Target, a bacterial DUF7660 domain-containing protein: MDLHEQLAEVMDATTFLAFVHALAADKRANNAWENTNVEAFLDAAIAWAEVSEFGIRQGLSPSNPWAQFATFLYCGKIYE

Starting binder, a nanobody (VHH): QVQLVETGGGLVQPGGSLRLSCTASGFTFSESLMTWYRQAPGKQRELVAVIGPKGRSKNYTDSVRGRFTISRDNTKNMVYLQMNSLKPEDTAVYYCNVLMSNSWGQGTQVTVSS

Backbone model:
């Protein structure tokens, strides 16, 4: 199951942790990451969260905070 | 309110190409991760591609890597999907969205058939 498919399935702590395992494996597999060190990763995740109100301003539903947290971490990988 | 309008679908032969377009509104487009999804008959909607807000970071599902290219134009609030070397398996309704958004457009039908 690809990383984006696991992100879409996040709804609770169990599916969240499964996503984080996949994200870590994605980094270990030497896949391309926009943000390649801890500082850049955190800065990118923070930037997305602040400009989007944890996705709410971009249409993400606040009824699923686990998806908001998972998207935050995914943005650490990919957000510019 | 997020609004998405997809265009550019059609009927094409295997090996052909199409370029999909998406006009987006109701959010700050230039700060958003934009996506393309597709849904084949009888299947769940699947993510196809993701593009970062500046257009530099791009990710694809394995089945389309090397054939499809996502791009964006932040001056026009548009996202695109260039689809080359099309296969019958690419037949689906294609949707654009903001990553993880619950708002959907009508989509655009792509049919790849002999």
């Amino acid at each position: 199951m690809d990383l984006h498919e696991q992100l879409a399935e996040v709804m609770d702590a169990t599916t969240f942790l499964a996503f984080v395992h996949a994200l870590a494996a994605d980094k270990r597999a030497n896949n391309a990451w926009e943000n390649t060190n801890v500082e850049a990763f955190l800065d990118a995740a923070i930037a997305w969260a602040e400009v989007s109100e944890f996705g709410i301003r971009q249409g993400l539903s606040p009824s699923n905070p686990w998806a908001q947290f998972a998207t935050f971490l995914y943005c650490g990988k990919i957000y510019e | 309110q997020v609004q998405l309008v997809e265009t550019g679908g059609g009927l094409v032969q295997p090996g052909g190409s199409l370029r999909l377009s998406c006009t987006a509104s109701g959010f700050t487009f230039s700060e958003s991760l934009m996506t393309w999804y597709r849904q084949a008959p009888g299947k769940q909607r699947e993510l196809v591609a993701v593009i970062g807000p500046k257009g530099r970071s791009k990710n694809y599902t394995d089945s389309v890597r090397g054939r499809f290219t996502i791009s964006r134009d932040n001056t026009k609030n548009m996202v695109y999907l260039q689809m080359n070397s099309l296969k019958p398996e690419d037949t689906a309704v294609y949707y654009c969205n903001v990553l993880m958004s619950n708002s959907w457009g009508q989509g655009t039908q792509v049919t790849v058939s002999s």

The site on the target includes helical residues H4, L7, A8, V51, Q58, T71, Y74 and I78, and loop residues E34, G59, L60, Y79 and E80. The nanobody's CDR1 loop lies against V51, Q58, I78 and Y79, while CDR2 gathers around E80, the target's last residue. CDR3 covers the stretch from Q58 to L60 and a largely nonpolar patch around L7. Numbering is sequential along each chain and follows no antibody scheme.

Nothing here is measured in a lab: all structures and outcomes are computed predictions. Each design is built on the current lead, the best design so far, and compared with it.

## Design 1: G52R

Binder G52, in CDR2, only grazes target E80. Think of G52R as a large downgrade to predicted binding. The variant has no reliable docked pose, so its contacts cannot be read. A plausible inference is that arginine needs more room than this position offers. The starting design remains the current lead.

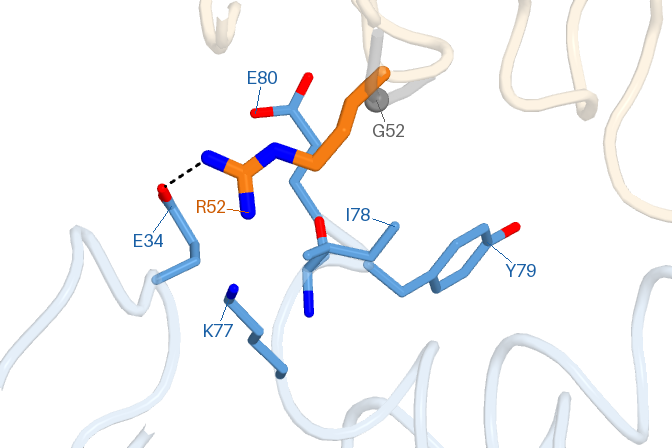
G52R is shown with the old residue in gray, the new side chain in orange, and target E34, K77, I78, Y79 and E80 in blue. Only one of the repeated predictions is pictured each time, with dashes for its possible hydrogen bonds; the discussion ignores those that don't recur across predictions.

## Design 2: E31I, P53A, N102K

In CDR1, E31 rests on target V51 and makes backbone hydrogen bonds to Q58 and Y79. In CDR2, P53 lies against target Y79 and E80, and in CDR3, N102 pairs its backbone with that of target G59. This form of the binder is predicted to grip the target less tightly, and it is set aside.

I31 keeps V51 and Y79 but loses the Q58 bond, A53 hardly reaches its neighbors, and K102 holds no steady contact. Binder S32 also loses its bond to Q58. All three loops give something up, so no single mutation can be blamed.

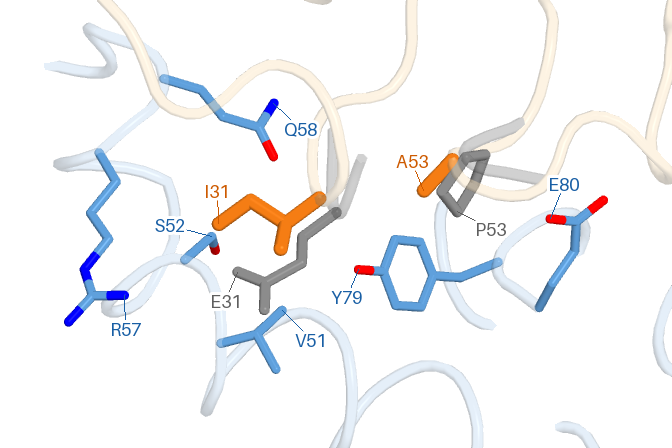
E31I and P53A are shown with target V51, S52, R57, Q58, Y79 and E80.

## Design 3: G52S

The CDR2 glycine that skims target E80 now becomes serine. With G52S in place, the binder is expected to bind about as before, and the current lead stays.

S52 packs against E80 and hydrogen bonds to it, and binder R56 gains a salt bridge there. Meanwhile binder P53 and G55 lose their E80 contacts. A small side chain seems to fit, with gains and losses roughly cancelling.

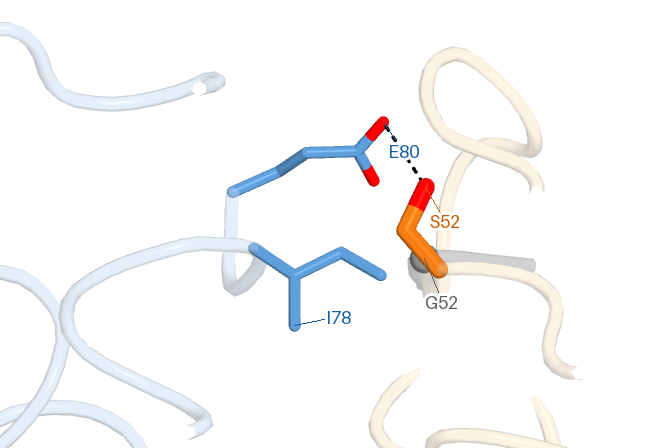
G52S is shown with target I78 and E80.

## Design 4: V50E

Binder V50, in CDR2, sits against target H4 and I78. V50E has an essentially neutral influence on predicted binding and is not kept.

E50 hydrogen bonds to target Y74 and packs against Y74 and I78, while a few contacts elsewhere slip away. Glutamate's methylene groups can probably stand in for valine's nonpolar surface while its tip finds a polar partner.

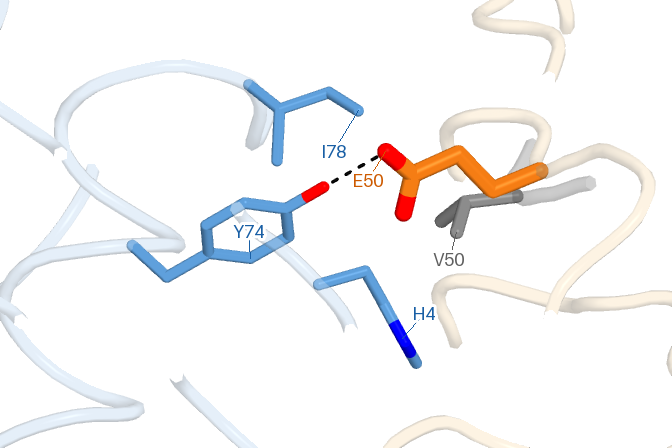
V50E is shown with target H4, Y74 and I78.

## Design 5: S32V, L33V, V50H

In CDR1, S32 hydrogen bonds to target Q58, and L33 leans on target I78 and Y79. Binder V50 touches target H4 and I78. Think of this trio as neutral for modelled binding, which leaves the current lead unchanged.

V32 trades the hydrogen bond for packing against Q58, and V33 keeps both partners. H50 behaves much like E50, bonding to target Y74 while lying against Y74 and I78. Each new side chain appears to cover enough of the old one's job, though opposing effects could be hidden.

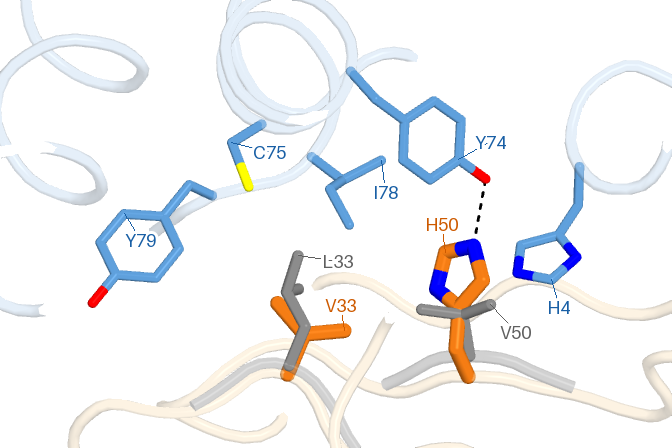
V50H and L33V are shown with target H4, Y74, C75, I78 and Y79.

## Design 6: G52L, V98S, S101D

Binder G52 brushes target E80, while in CDR3, V98 and S101 rest on target Q58 and G59, respectively. This form is predicted to grip the target far less tightly and is discarded.

No dependable pose emerges. Leucine may crowd position 52, as suspected for arginine, but the two CDR3 mutations could also contribute.

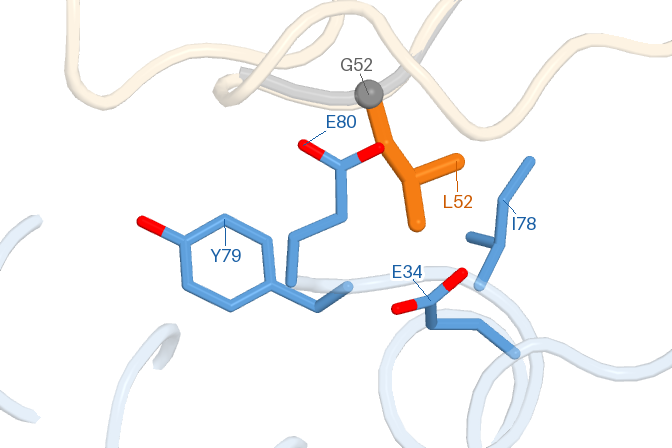
G52L, laid onto the earlier design's pose, is shown with target E34, I78, Y79 and E80.

## Design 7: S32R, S57T, V98I

Binder S32 and V98 both meet target Q58, the first by a hydrogen bond and the second by packing. In CDR2, S57 lies against target E80 and bonds to it through the backbone. Once these mutations are made, the binder is expected to bind much more loosely, so none is kept.

The complex is too uncertain to yield contacts. All three side chains grow, two of them beside Q58, which makes crowding a reasonable guess.

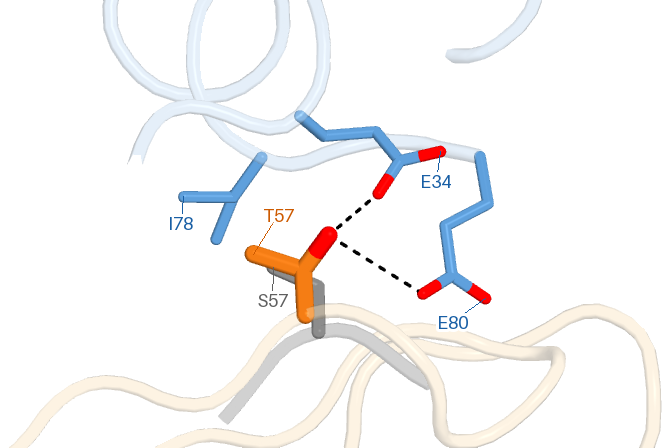
S57T is shown with target E34, I78 and E80.

## Design 8: L99I

Binder L99, in CDR3, contacts target L7 and Y74. L99I has little influence on computed binding, and leucine stays.

I99 retains L7 but not Y74, while binder L33 picks up target C75 and binder S57 picks up target I78. The position seems to tolerate a differently branched hydrophobic side chain of the same size.

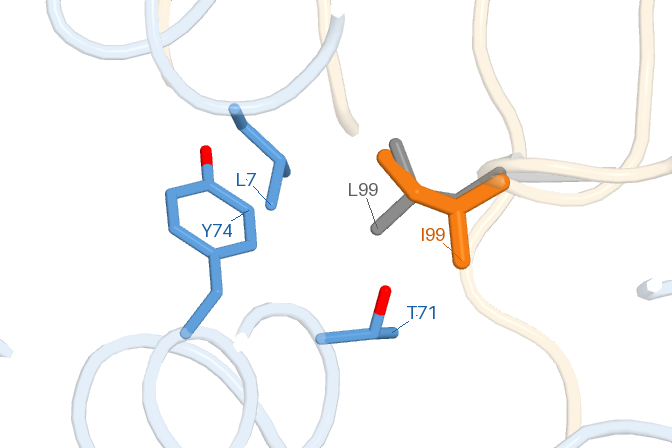
L99I is shown with target L7, T71 and Y74.

## Design 9: F27W, G52E, G55S

In CDR1, F27 lightly touches target R57 and Q58. In CDR2, G52 grazes target E80 and G55 makes a backbone hydrogen bond to it. Think of this set as a large predicted downgrade to binding. The current lead stands.

There is no trustworthy pose to inspect. Glutamate at 52 would put both bulk and negative charge beside E80, a likely problem, though its effect is not separated from the other two.

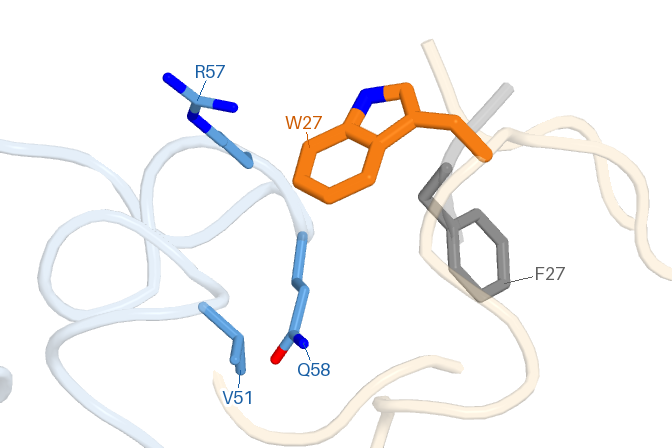
F27W, laid onto the earlier design's pose, is shown with target V51, R57 and Q58.

## Design 10: S32N, P53D, L99V

One mutation falls in each binder loop. S32 bonds to target Q58, P53 rests on target Y79 and E80, and L99 meets target L7 and Y74. This form is modelled as gripping far less tightly and is dropped.

Its placement on the target is uncertain, so contacts offer no explanation. Valine shortens a hydrophobic side chain, asparagine adds bulk beside Q58, and aspartate replaces a rigid proline with a charge. Any of these, or their combination, might matter.

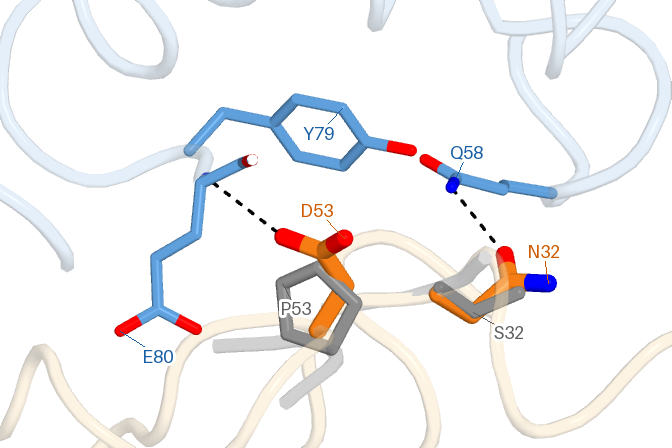
P53D and S32N are shown with target Q58, Y79 and E80.

## Design 11: V50N

The CDR2 valine against target H4 and I78 becomes asparagine. With V50N in place, the binder is predicted to bind more loosely, so valine stays.

N50 hydrogen bonds to target Y74, as E50 and H50 do, but lacks their packing against Y74 and I78. Binder E31 also loses its bond to target Q58. The comparison suggests that the hydrogen bond alone does not repay the loss of nonpolar contact.

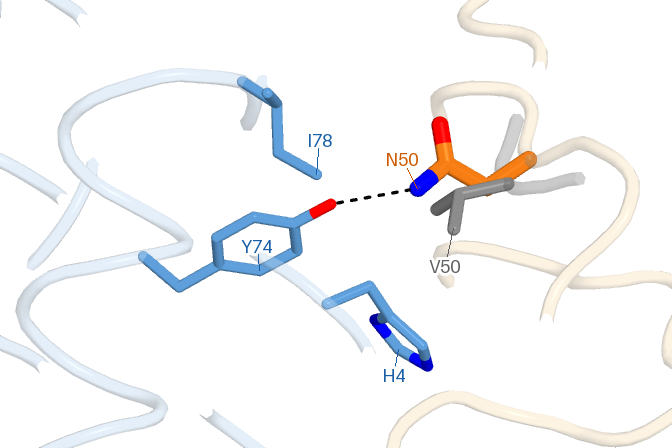
V50N is shown with target H4, Y74 and I78.

## Design 12: F27Y, E31Q, G52Q

Binder F27 skims target R57 and Q58, and binder G52 skims target E80. Binder E31 touches target V51, with backbone bonds to Q58 and Y79. Together, these mutations disfavor binding in the prediction and are not carried forward.

No pose is firm enough to interpret. F27Y and E31Q are fairly conservative, so suspicion falls on another long side chain at 52, without proof.

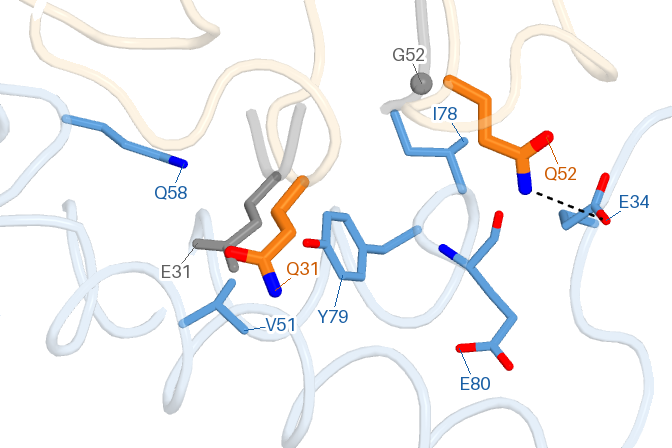
E31Q and G52Q are shown with target E34, V51, Q58, I78, Y79 and E80.

## Design 13: S32A

Binder S32 hydrogen bonds to target Q58, and alanine removes its hydroxyl. Think of S32A as an upgrade to predicted binding. This design becomes the current lead.

A32 makes only faint contact with Q58, and nothing new appears elsewhere, so the contacts do not explain the gain. Together with the tolerated valine in design 5, the result suggests that this hydrogen bond is dispensable. A polar group must shed water to bond at an interface, and the exchange does not always pay.

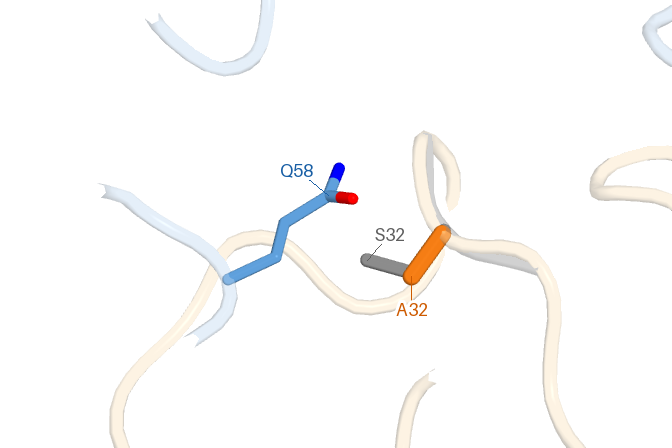
S32A is shown with target Q58.

## Design 14: P53D, N59H, N102G

In CDR2, P53 lies against target Y79 and E80, and N59 hydrogen bonds to target K77. In CDR3, N102 shares a backbone hydrogen bond with target G59. This form is predicted to grip the target more tightly. It becomes the current lead, carrying these three mutations along with S32A.

D53 preserves the packing and adds a hydrogen bond to the backbone of E80, despite the like charges nearby. H59 packs against target H4 and hydrogen bonds to it, while G102 keeps the backbone bond, which needs no side chain. Binder A32 now settles against target Q58, and binder L33 reaches target Y74, although binder V50 loses target I78.

The new CDR2 contacts plausibly help, but the credit belongs to the set. P53D also appears in design 10, with the opposite outcome in different company.

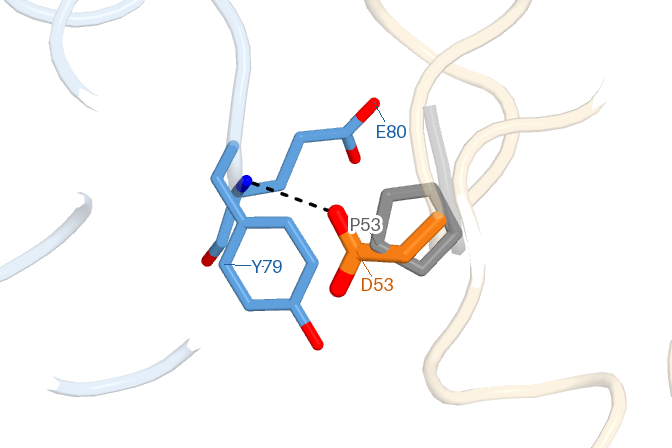
P53D is shown with target Y79 and E80.

## Design 15: F27G

Binder F27 has only glancing contact with target R57 and Q58. Once F27G is introduced, the binder is expected to bind much more loosely, and the mutation is rejected.

G27 has no stable target contact. Binder V2 and A32 both lose their packing against Q58, although binder S57 gains a bond to target E34. The aromatic ring probably supports the shape of CDR1 and its surroundings, so a residue can matter while hardly touching the target.

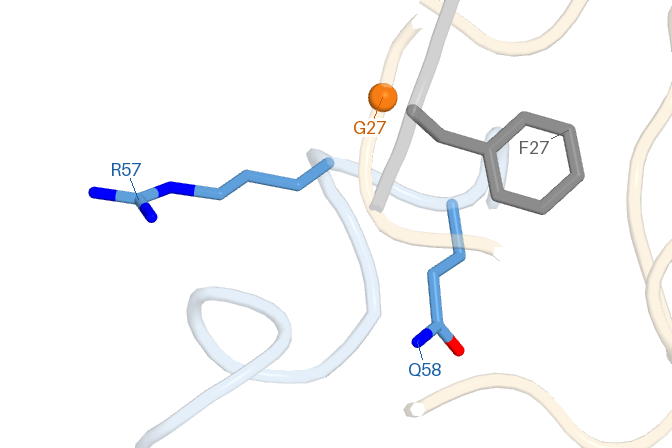
F27G is shown with target R57 and Q58.

## Design 16: R56G, H59N, M100G

In CDR2, R56 forms a salt bridge with target E34 and a backbone bond to E80, and H59 engages target H4. In CDR3, M100 nestles among target L7, A8, L60 and T71. These mutations strongly disfavor modelled binding, and the current lead holds.

The variant cannot be placed with confidence. Two long, well-connected side chains vanish and the added glycines may loosen both loops, but the cost of each mutation is unknown.

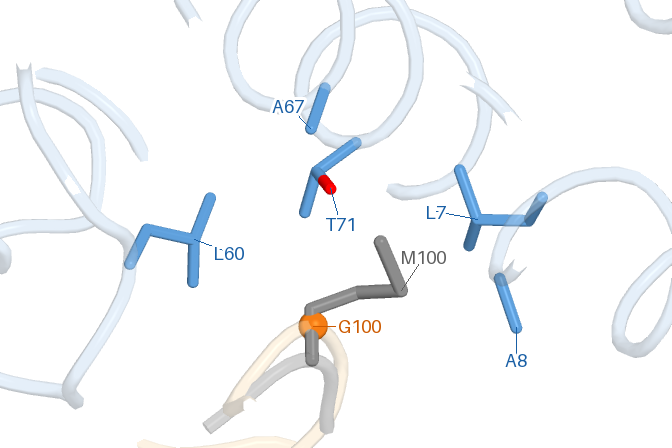
M100G is shown with target L7, A8, L60, A67 and T71.

## Design 17: E31S, G52K, D53N

Binder E31 contacts target V51, Q58 and Y79. Binder G52 brushes target I78 and E80, and its neighbor D53 rests on target Y79 and E80, bonding to the latter's backbone. Think of this combination as a large downgrade to expected binding. It is not kept.

Again no reliable pose forms. Lysine fits the pattern of long side chains faring poorly at 52, even with a charge that complements E80, though the other mutations may share the blame.

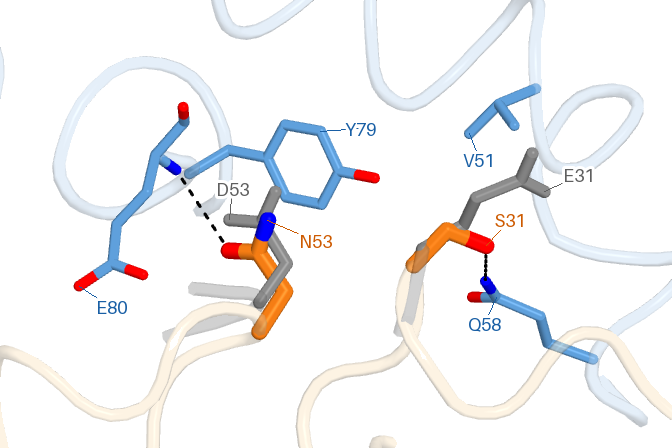
E31S and D53N are shown with target V51, Q58, Y79 and E80.

## Design 18: L33A, D53L, H59D

Binder L33 lies against target Y74, I78 and Y79. In CDR2, D53 engages target Y79 and E80, and H59 engages target H4. This form is predicted to grip far less tightly and is set aside.

A33 scarcely reaches I78, and L53 keeps only Y79. D59 looks well connected, with hydrogen bonds to target H4 and Y74 and a salt bridge to K77. However, binder L99 and M100 lose target L7 and A8, respectively. The new polar contacts apparently cannot offset the lost hydrophobic packing and the lost bond to E80.

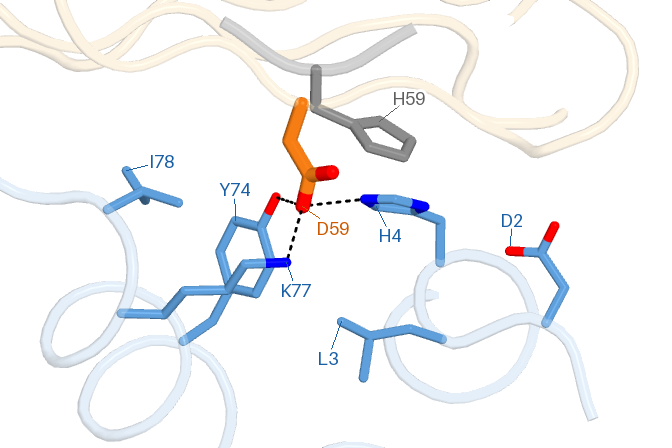
H59D is shown with target D2, L3, H4, Y74, K77 and I78.

## Design 19: S101T

Binder S101, in CDR3, sits against target G59. S101T disfavors predicted binding, so serine stays.

T101 still touches G59, but binder V2 loses target Q58, and binder E46 comes near the like-charged target E5. The extra methyl group may nudge the binder into a less favorable position, though the local contacts give no clear cause.

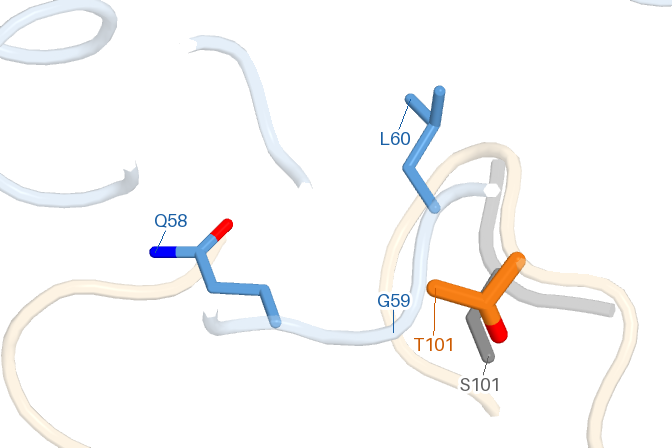
S101T is shown with target Q58, G59 and L60.

## The final design and its interface

The best design overall is design 14, which carries S32A, P53D, N59H and N102G. Its predicted binding is far better than that of the start, and its modelled interface is moderately confident.

Final sequence: QVQLVETGGGLVQPGGSLRLSCTASGFTFSEALMTWYRQAPGKQRELVAVIGDKGRSKHYTDSVRGRFTISRDNTKNMVYLQMNSLKPEDTAVYYCNVLMSGSWGQGTQVTVSS

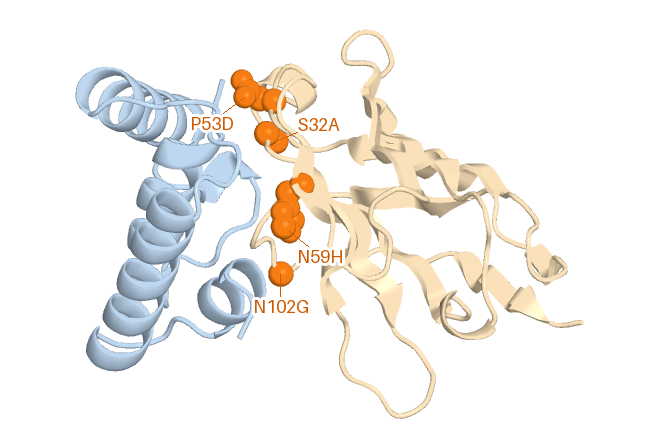
The whole final complex is shown with the target in pale blue, the binder in pale orange, and the side chains that differ from the start as orange spheres.

The predictions favor hydrophobic side chains on the target's nonpolar surfaces: binder L33 on target Y74, I78 and Y79, and binder L99 and M100 around target L7. Modest swaps can be tolerated at 33 and 99, but designs that cut 33 to alanine or 100 to glycine, among other mutations, fare much worse. Phenylalanine is worth keeping at 27, probably for structural support. At 50, valine or a polar side chain that also packs is preferred to asparagine.

The favored polar contacts rely heavily on backbone. Binder D53, K54, R56 and S57 surround target E80, binder E31 bonds to target Q58 and Y79, and binder G102 pairs with target G59. Side chains add a salt bridge from binder R56 to target E34 and a hydrogen bond from binder H59 to target H4.

Elsewhere on the binder, the predictions favor small residues: alanine at 32, serine over threonine at 101, and glycine or serine at 52. The most consistent thing to avoid is a large side chain at 52, whatever its charge.